The starting binder, a 94-residue minibinder, covered a largely helical surface of FlgB, a flagellar basal body rod protein from an Acidobacteriota bacterium. That surface combined a hydrophobic patch with a neighbouring asparagine-rich stretch. All structures and binding outcomes described here were computed, and none was measured.

Target sequence: MACSLHIKRAGGIMDPVGRDKVLHFLSSAMSVAGAKHKVVASNIANVDTPGYRAKKLNFESVMRDVLDDLEGTKINALGRLGDELSEAGLPVYLSQETLWQRLDGNNVDLEKEMIALNEANTRFNTAARLFNIKFKQLKDQVQAR

Starting binder sequence: MSRRSRRLARNAPTLRRMARFFRRVADDPDLREYRFNFQLLATRLERLAREPLSDEEYRRKIRVIRRIIRFLLRRVDDPEVRRSLRRSRRILAA

Predicted starting complex, target first:
């Protein structure tokens, strides 16, 4: 998460944190992992809802789009790209998995969703740790003490 | 005459205690890989404690919580956390 520093140097760069492609990628990864968490939690909340279709968010596909957009022109953030859910603005789609479809039309697999939570958490923690390392590195370079 | 009867869980204080414990577990660095799983468990226990529900709704939510506990018991090795998961499962028996 970018911070607003009252001592930013104005040497032609307004906010080196906001312009750093690695920090942007890592911030995006944390945001997408958080969105994945919400999608999975919603699926689990509806594990008993007849006819409910699990929603999915493909982390790799979204992060590939983030890389393609990292020409320094745009930031991918939650809530920017609308789909019918409008949640997060990320490409959330309905699962087409039929092997797990129950007699009530619900295709939520609780164990699979719990694994997806674990994976989202791991991706978030890794991105957060790397973000903090890179952020400190950039801050030390700019403020040179 | 009366519509469906809804009521707060009789063991609401115990559910809140369990939720506080698992929320602390979610912040344990040794269990970071399960943070979201423990946060989900804690949130569901908190909601169960404060939402007035019919008996049928309560039992449905308990079944989901027990499946979450089972998932964690198969994957978490910490003895204290496992002991609390087993105790919680026993308390939640319908």
């Amino acid at each position: 998460m970018a911070c607003s520093l009252h001592i930013k140097r104005a040497g032609g760069i307004m906010d080196p944190v906001g312009r750093d492609k690695v920090l942007h990628f890592l911030s995006s990864a944390m945001s997408v992992a958080g969105a994945k968490h919400k999608v999975v939690a919603s699926n689990i909340a509806n594990v008993d809802t007849p006819g409910y279709r699990a929603k999915k968010l493909n982390f790799e596909s979204v992060m590939r789009d983030v890389l393609d957009d990292l020409e320094g022109t745009k930031i991918n953030a939650l809530g920017r790209l609308g789909d019918e859910l409008s949640e997060a603005g990320l490409p959330v789609y309905l699962s087409q998995e039929t092997l797990w479809q129950r007699l009530d039309g619900n295709n939520v697999d609780l164990e699979k969703e719990m694994i997806a939570l674990n994976e989202a958490n791991t991706r978030f923690n890794t991105a957060a740790r790397l973000f903090n390392i890179k952020f400190k590195q950039l801050k030390d370079q700019v403020q040179a003490r | 005459m009366s519509r469906r009867s809804r009521r707060l869980a009789r063991n609401a204080p115990t559910l809140r205690r369990m939720a506080r414990f698992f929320r602390r577990v979610a912040d344990d660095p040794d269990l970071r890989e399960y943070r979201f799983n423990f946060q989900l468990l804690a949130t569901r226990l908190e909601r169960l404690a404060r939402e007035p529900l019919s008996d049928e709704e309560y039992r449905r939510k308990i079944r989901v919580i027990r499946r979450i506990i089972r998932f964690l018991l198969r994957r978490v090795d910490d003895p204290e956390v496992r002991r609390s998961l087993r105790r919680s499962r026993r308390i939640l028996a319908a």

The binder's second and third helices lay against target I44, V47, L110, M114 and I115, while the loop before its second helix met target N118 and N121. Each variant was compared with the running best, initially the starting design, and only improvements were carried forward.

## Variant 1: R32Y, L40S, F71L

Together, R32Y, L40S and F71L caused a large predicted loss, and no reliable complex was modelled. Binder L40 had rested on target I44, and binder F71 on target M114 and I115. Shrinking both may have stripped hydrophobic cover, although no mutation could be blamed individually.

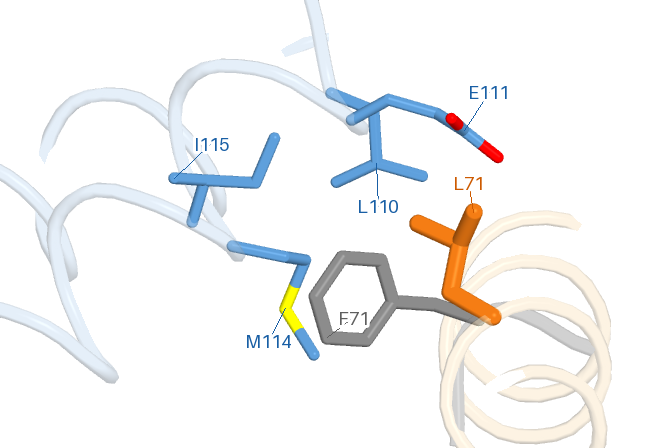
F71L overlaid on the earlier pose near target L110, E111, M114 and I115, with the old side chain gray, the new one orange and target residues blue. Each close-up shows one of several predicted models, with close polar atoms joined by dashes; only those that persist from model to model count as bonds in the text.

## Variant 2: R44Y

R44Y came out far behind in the prediction, leaving the binder's placement uncertain. Arginine, in the second helix, had hydrogen-bonded to the backbone of target I44. The stiffer, uncharged tyrosine probably could not reproduce that interaction.

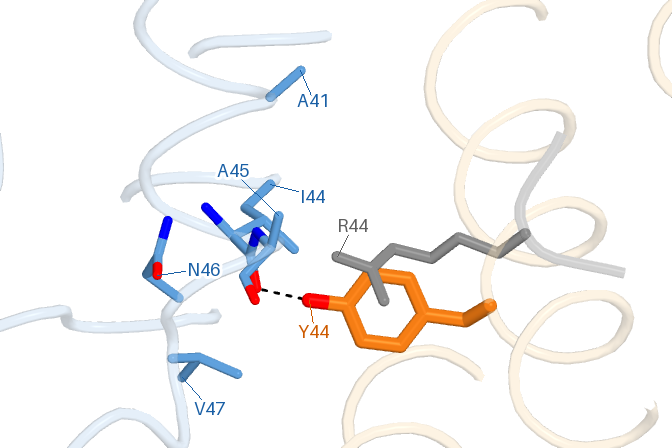
R44Y beside target I44, A45 and V47.

## Variant 3: R32Y

Alone, R32Y left predicted binding about the same. The loop arginine had bonded through its backbone to target N121 and lain near the like-charged target R129; tyrosine only grazed target N125. This tolerance implicated L40S, F71L or both in variant 1.

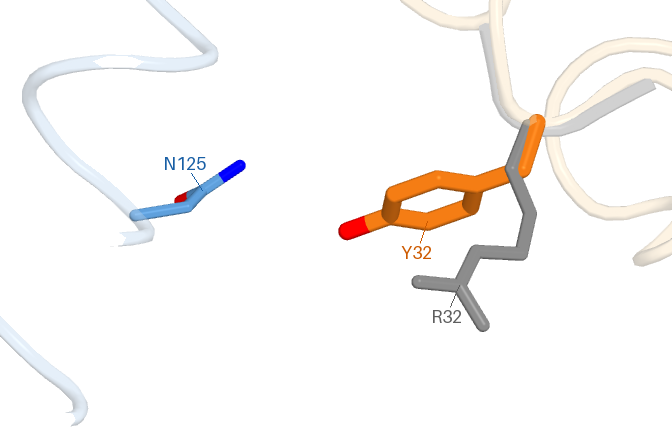
R32Y near target N125, with the old binder overlaid on the new pose.

## Variant 4: R32N, N37F, R44I

Predicted binding was much weaker with R32N, N37F and R44I, and no dependable pose emerged. Binder N37 and R44 had hydrogen-bonded to the backbones of target M114 and I44, respectively. Phenylalanine and isoleucine side chains cannot do so, which may explain the loss.

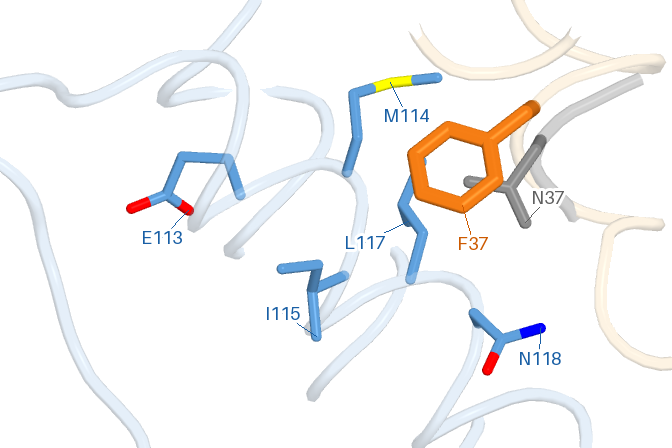
N37F overlaid on the earlier pose near target M114, L117 and N118.

## Variant 5: E33N

E33N outperformed the starting design in silico and became the running best. Glutamate had bonded through its backbone to target N118 and N121. Asparagine kept the first bond, packed against target T122 and hydrogen-bonded to target N125, while binder N37 gained contact with target N118. A short, neutral amide appeared to suit this polar stretch.

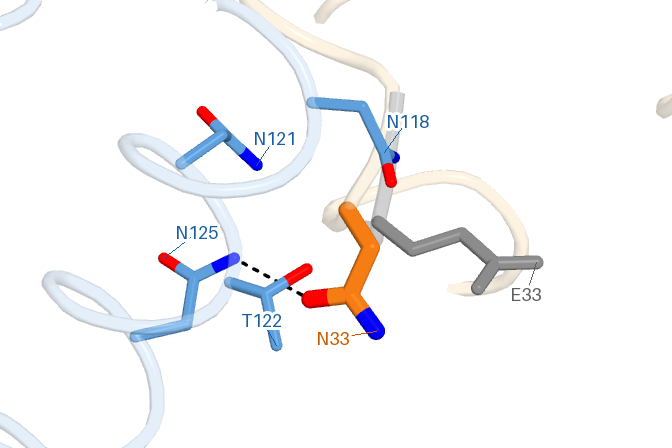
E33N among target N118, N121, T122 and N125.

## Variant 6: L40T, V64K, I68T

The combination of L40T, V64K and I68T was a far poorer predicted binder, with no trustworthy pose. Binder L40 had covered target I44 and L117, binder V64 target V47, and binder I68 target M114. Polar or charged replacements were plausibly a poor match for these nonpolar partners.

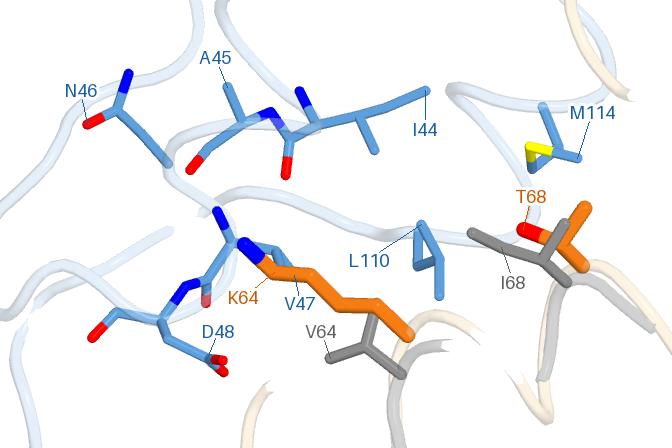
V64K and I68T overlaid on the earlier pose near target V47, L110 and M114.

## Variant 7: N33A

N33A underperformed in silico. Alanine retained the backbone bond to target N118 but lost the contacts with target T122 and N125, and binder R32 lost a backbone bond to target N125. Despite a new salt bridge between binder K61 and target D48, the asparagine side chain was apparently missed.

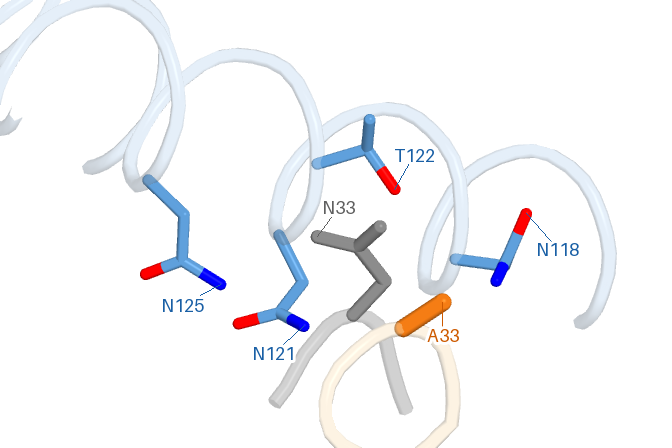
N33A among target N118, N121, T122 and N125.

## Variant 8: F36G

F36G produced a predicted gain and was carried forward. Phenylalanine, in the second helix, had packed against target H37, L117, A120 and N121; glycine instead made a backbone hydrogen bond to target N121, which binder R32 ceased to do. Binder L40 exchanged target L117 for M114. Removing the ring may have let the helix sit closer, though the contacts did not fully explain the gain.

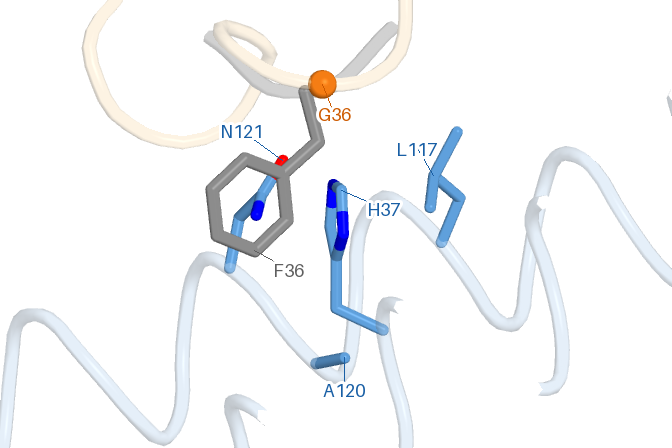
F36G facing target H37, L117, A120 and N121.

## Variant 9: R35Q, N37V, F71I

With R35Q, N37V and F71I, predicted binding was weaker. The pose shifted, and binder Q35 formed hydrogen bonds to target N121 and N125. However, binder V37 lacked asparagine's bond to the backbone of target M114, binder I71 traded target I115 for L110 and E111, and binder N33 left target T122. These losses may have outweighed the new bonds.

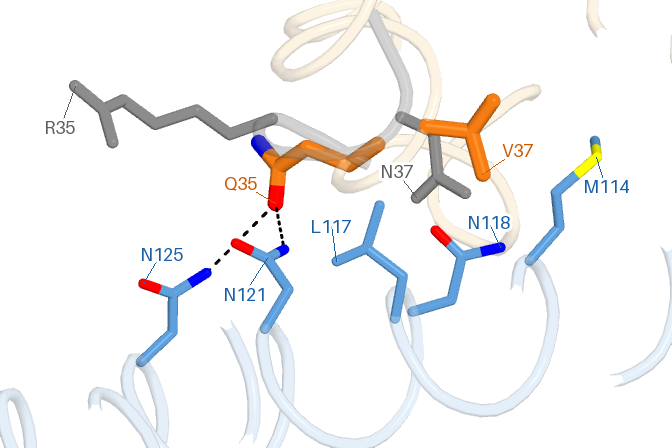
N37V and R35Q near target M114, N118, N121 and N125.

## Variant 10: D28S

D28S made no appreciable difference to the prediction. Neither aspartate nor serine at this loop position touched the target consistently.

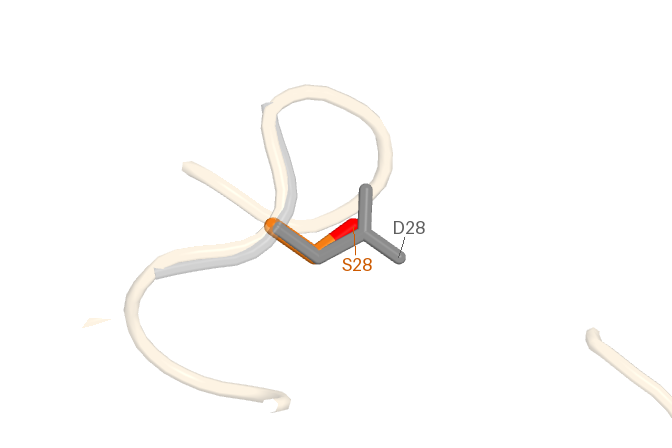
D28S, with no target residue close enough to draw.

## Variant 11: Q39E

Predicted binding was essentially unchanged by Q39E. Neither side chain at this second-helix position had a lasting target contact, so the added charge presumably had little to act on.

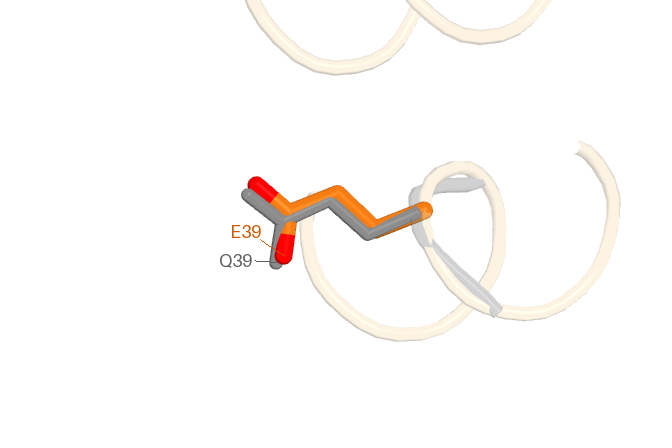
Q39E, with no target residue in drawing range.

## Variant 12: N37L, K61H, F71N

N37L, K61H and F71N together underperformed badly in silico, and the complex could not be modelled with confidence. Binder K61 had made no persistent contact. Likelier causes were leucine's inability to replace the side-chain hydrogen bond to the backbone of target M114, and the loss of aromatic packing on target M114 and I115.

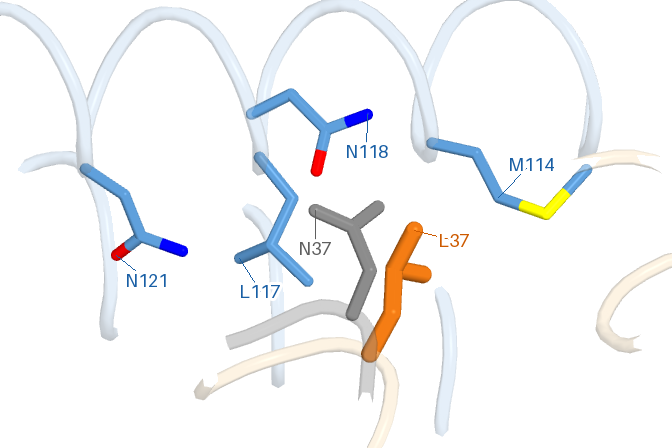
N37L near target M114, L117, N118 and N121.

## Variant 13: N33L

N33L brought a large predicted loss. Leucine only brushed target N118, N121 and T122, and asparagine's hydrogen bonds were gone. The backbone bonds from binder R32 to target N125 and binder G36 to target N121 also vanished, suggesting that a bulky nonpolar group unsettled the loop and its neighbours.

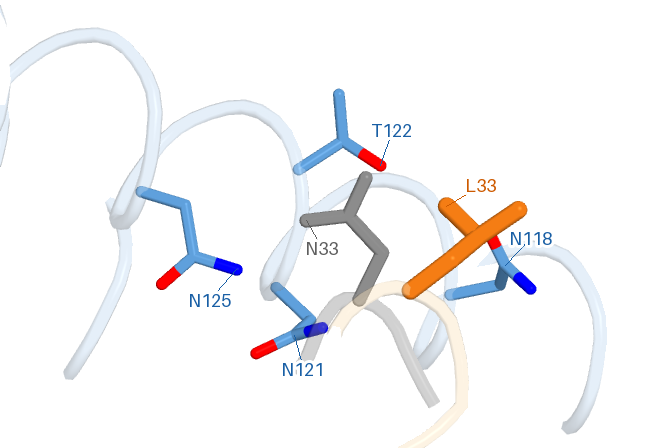
N33L among target N118, N121, T122 and N125.

## Variant 14: R32K

R32K came out level with the running best in the prediction. Lysine preserved the backbone bond and packing with target N125, and its proximity to the like-charged target R129 carried no evident cost.

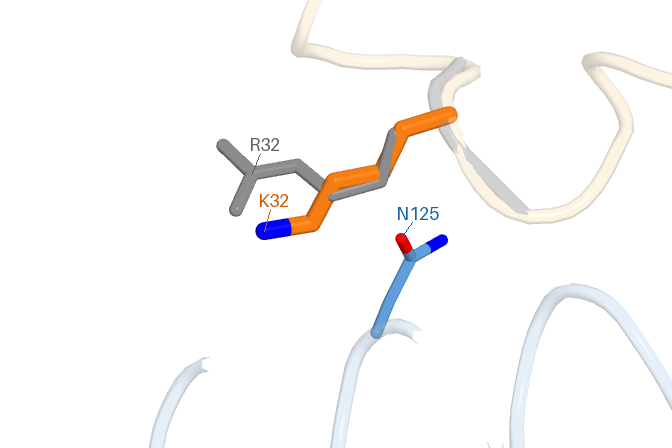
R32K beside target N125.

## Variant 15: Q39E, L40V, F71W

Combining Q39E, L40V and F71W gave a better predicted binder, which became the running best. Binder W71 kept target M114 and I115 and extended to target E111 and N118. Binder V40 kept target I44 but released M114, while binder E39 grazed target H37. Binder R44 and K61 gained salt bridges to target D48, and binder I68 reached target L110. Q39E alone had been neutral, pointing to the larger ring, the smaller aliphatic residue or both, but neither was tested separately.

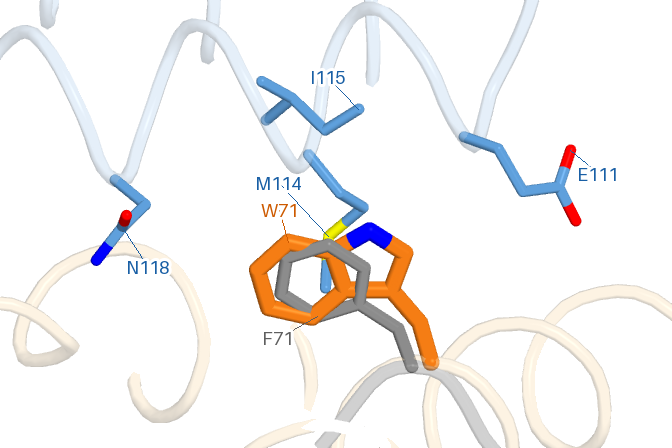
F71W against target E111, M114, I115 and N118.

## Variant 16: R32P

R32P neither helped nor hurt predicted binding noticeably. Proline lost the packing on target N125 but kept the backbone bond, presumably through its carbonyl, and binder N33 gained a hydrogen bond to target T122. The side chain at position 32 again seemed dispensable.

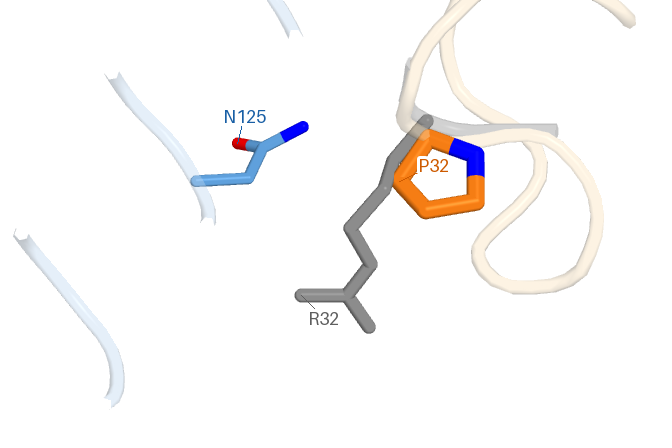
R32P beside target N125.

## Final design and target preferences

Variant 15, carrying E33N, F36G, Q39E, L40V and F71W, was the overall best. It came out far ahead of the starting design in the prediction, with a confidently modelled interface.

Final binder sequence: MSRRSRRLARNAPTLRRMARFFRRVADDPDLRNYRGNFEVLATRLERLAREPLSDEEYRRKIRVIRRIIRWLLRRVDDPEVRRSLRRSRRILAA

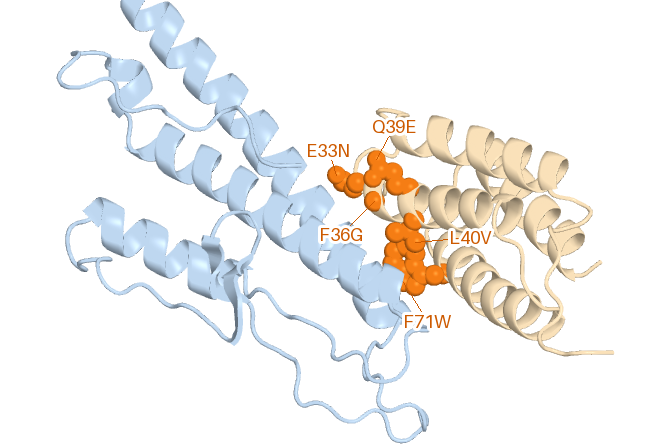
The final complex, with the target pale blue, the binder pale orange and side chains that differ from the start as orange spheres.

Along target N118, N121, T122 and N125, the predictions favored hydrogen bonding and little bulk: asparagine at binder position 33, rather than glutamate, alanine or leucine, and glycine rather than phenylalanine at 36. Binder positions 28, 32 and 39 tolerated the substitutions tried.

Over the hydrophobic patch, they favored aliphatic residues at binder positions 40, 64 and 68 and a large aromatic at 71, together covering target I44, V47, L110, M114 and I115. They also favored keeping binder N37 and R44, which hydrogen-bonded to the target backbone, and the final model paired basic binder R44, K61 and R67 with acidic target D48 and E111. The changes to avoid were replacing R44 with tyrosine and, on evidence from combined mutations only, placing polar residues on the hydrophobic patch, shrinking position 71 or making position 37 nonpolar.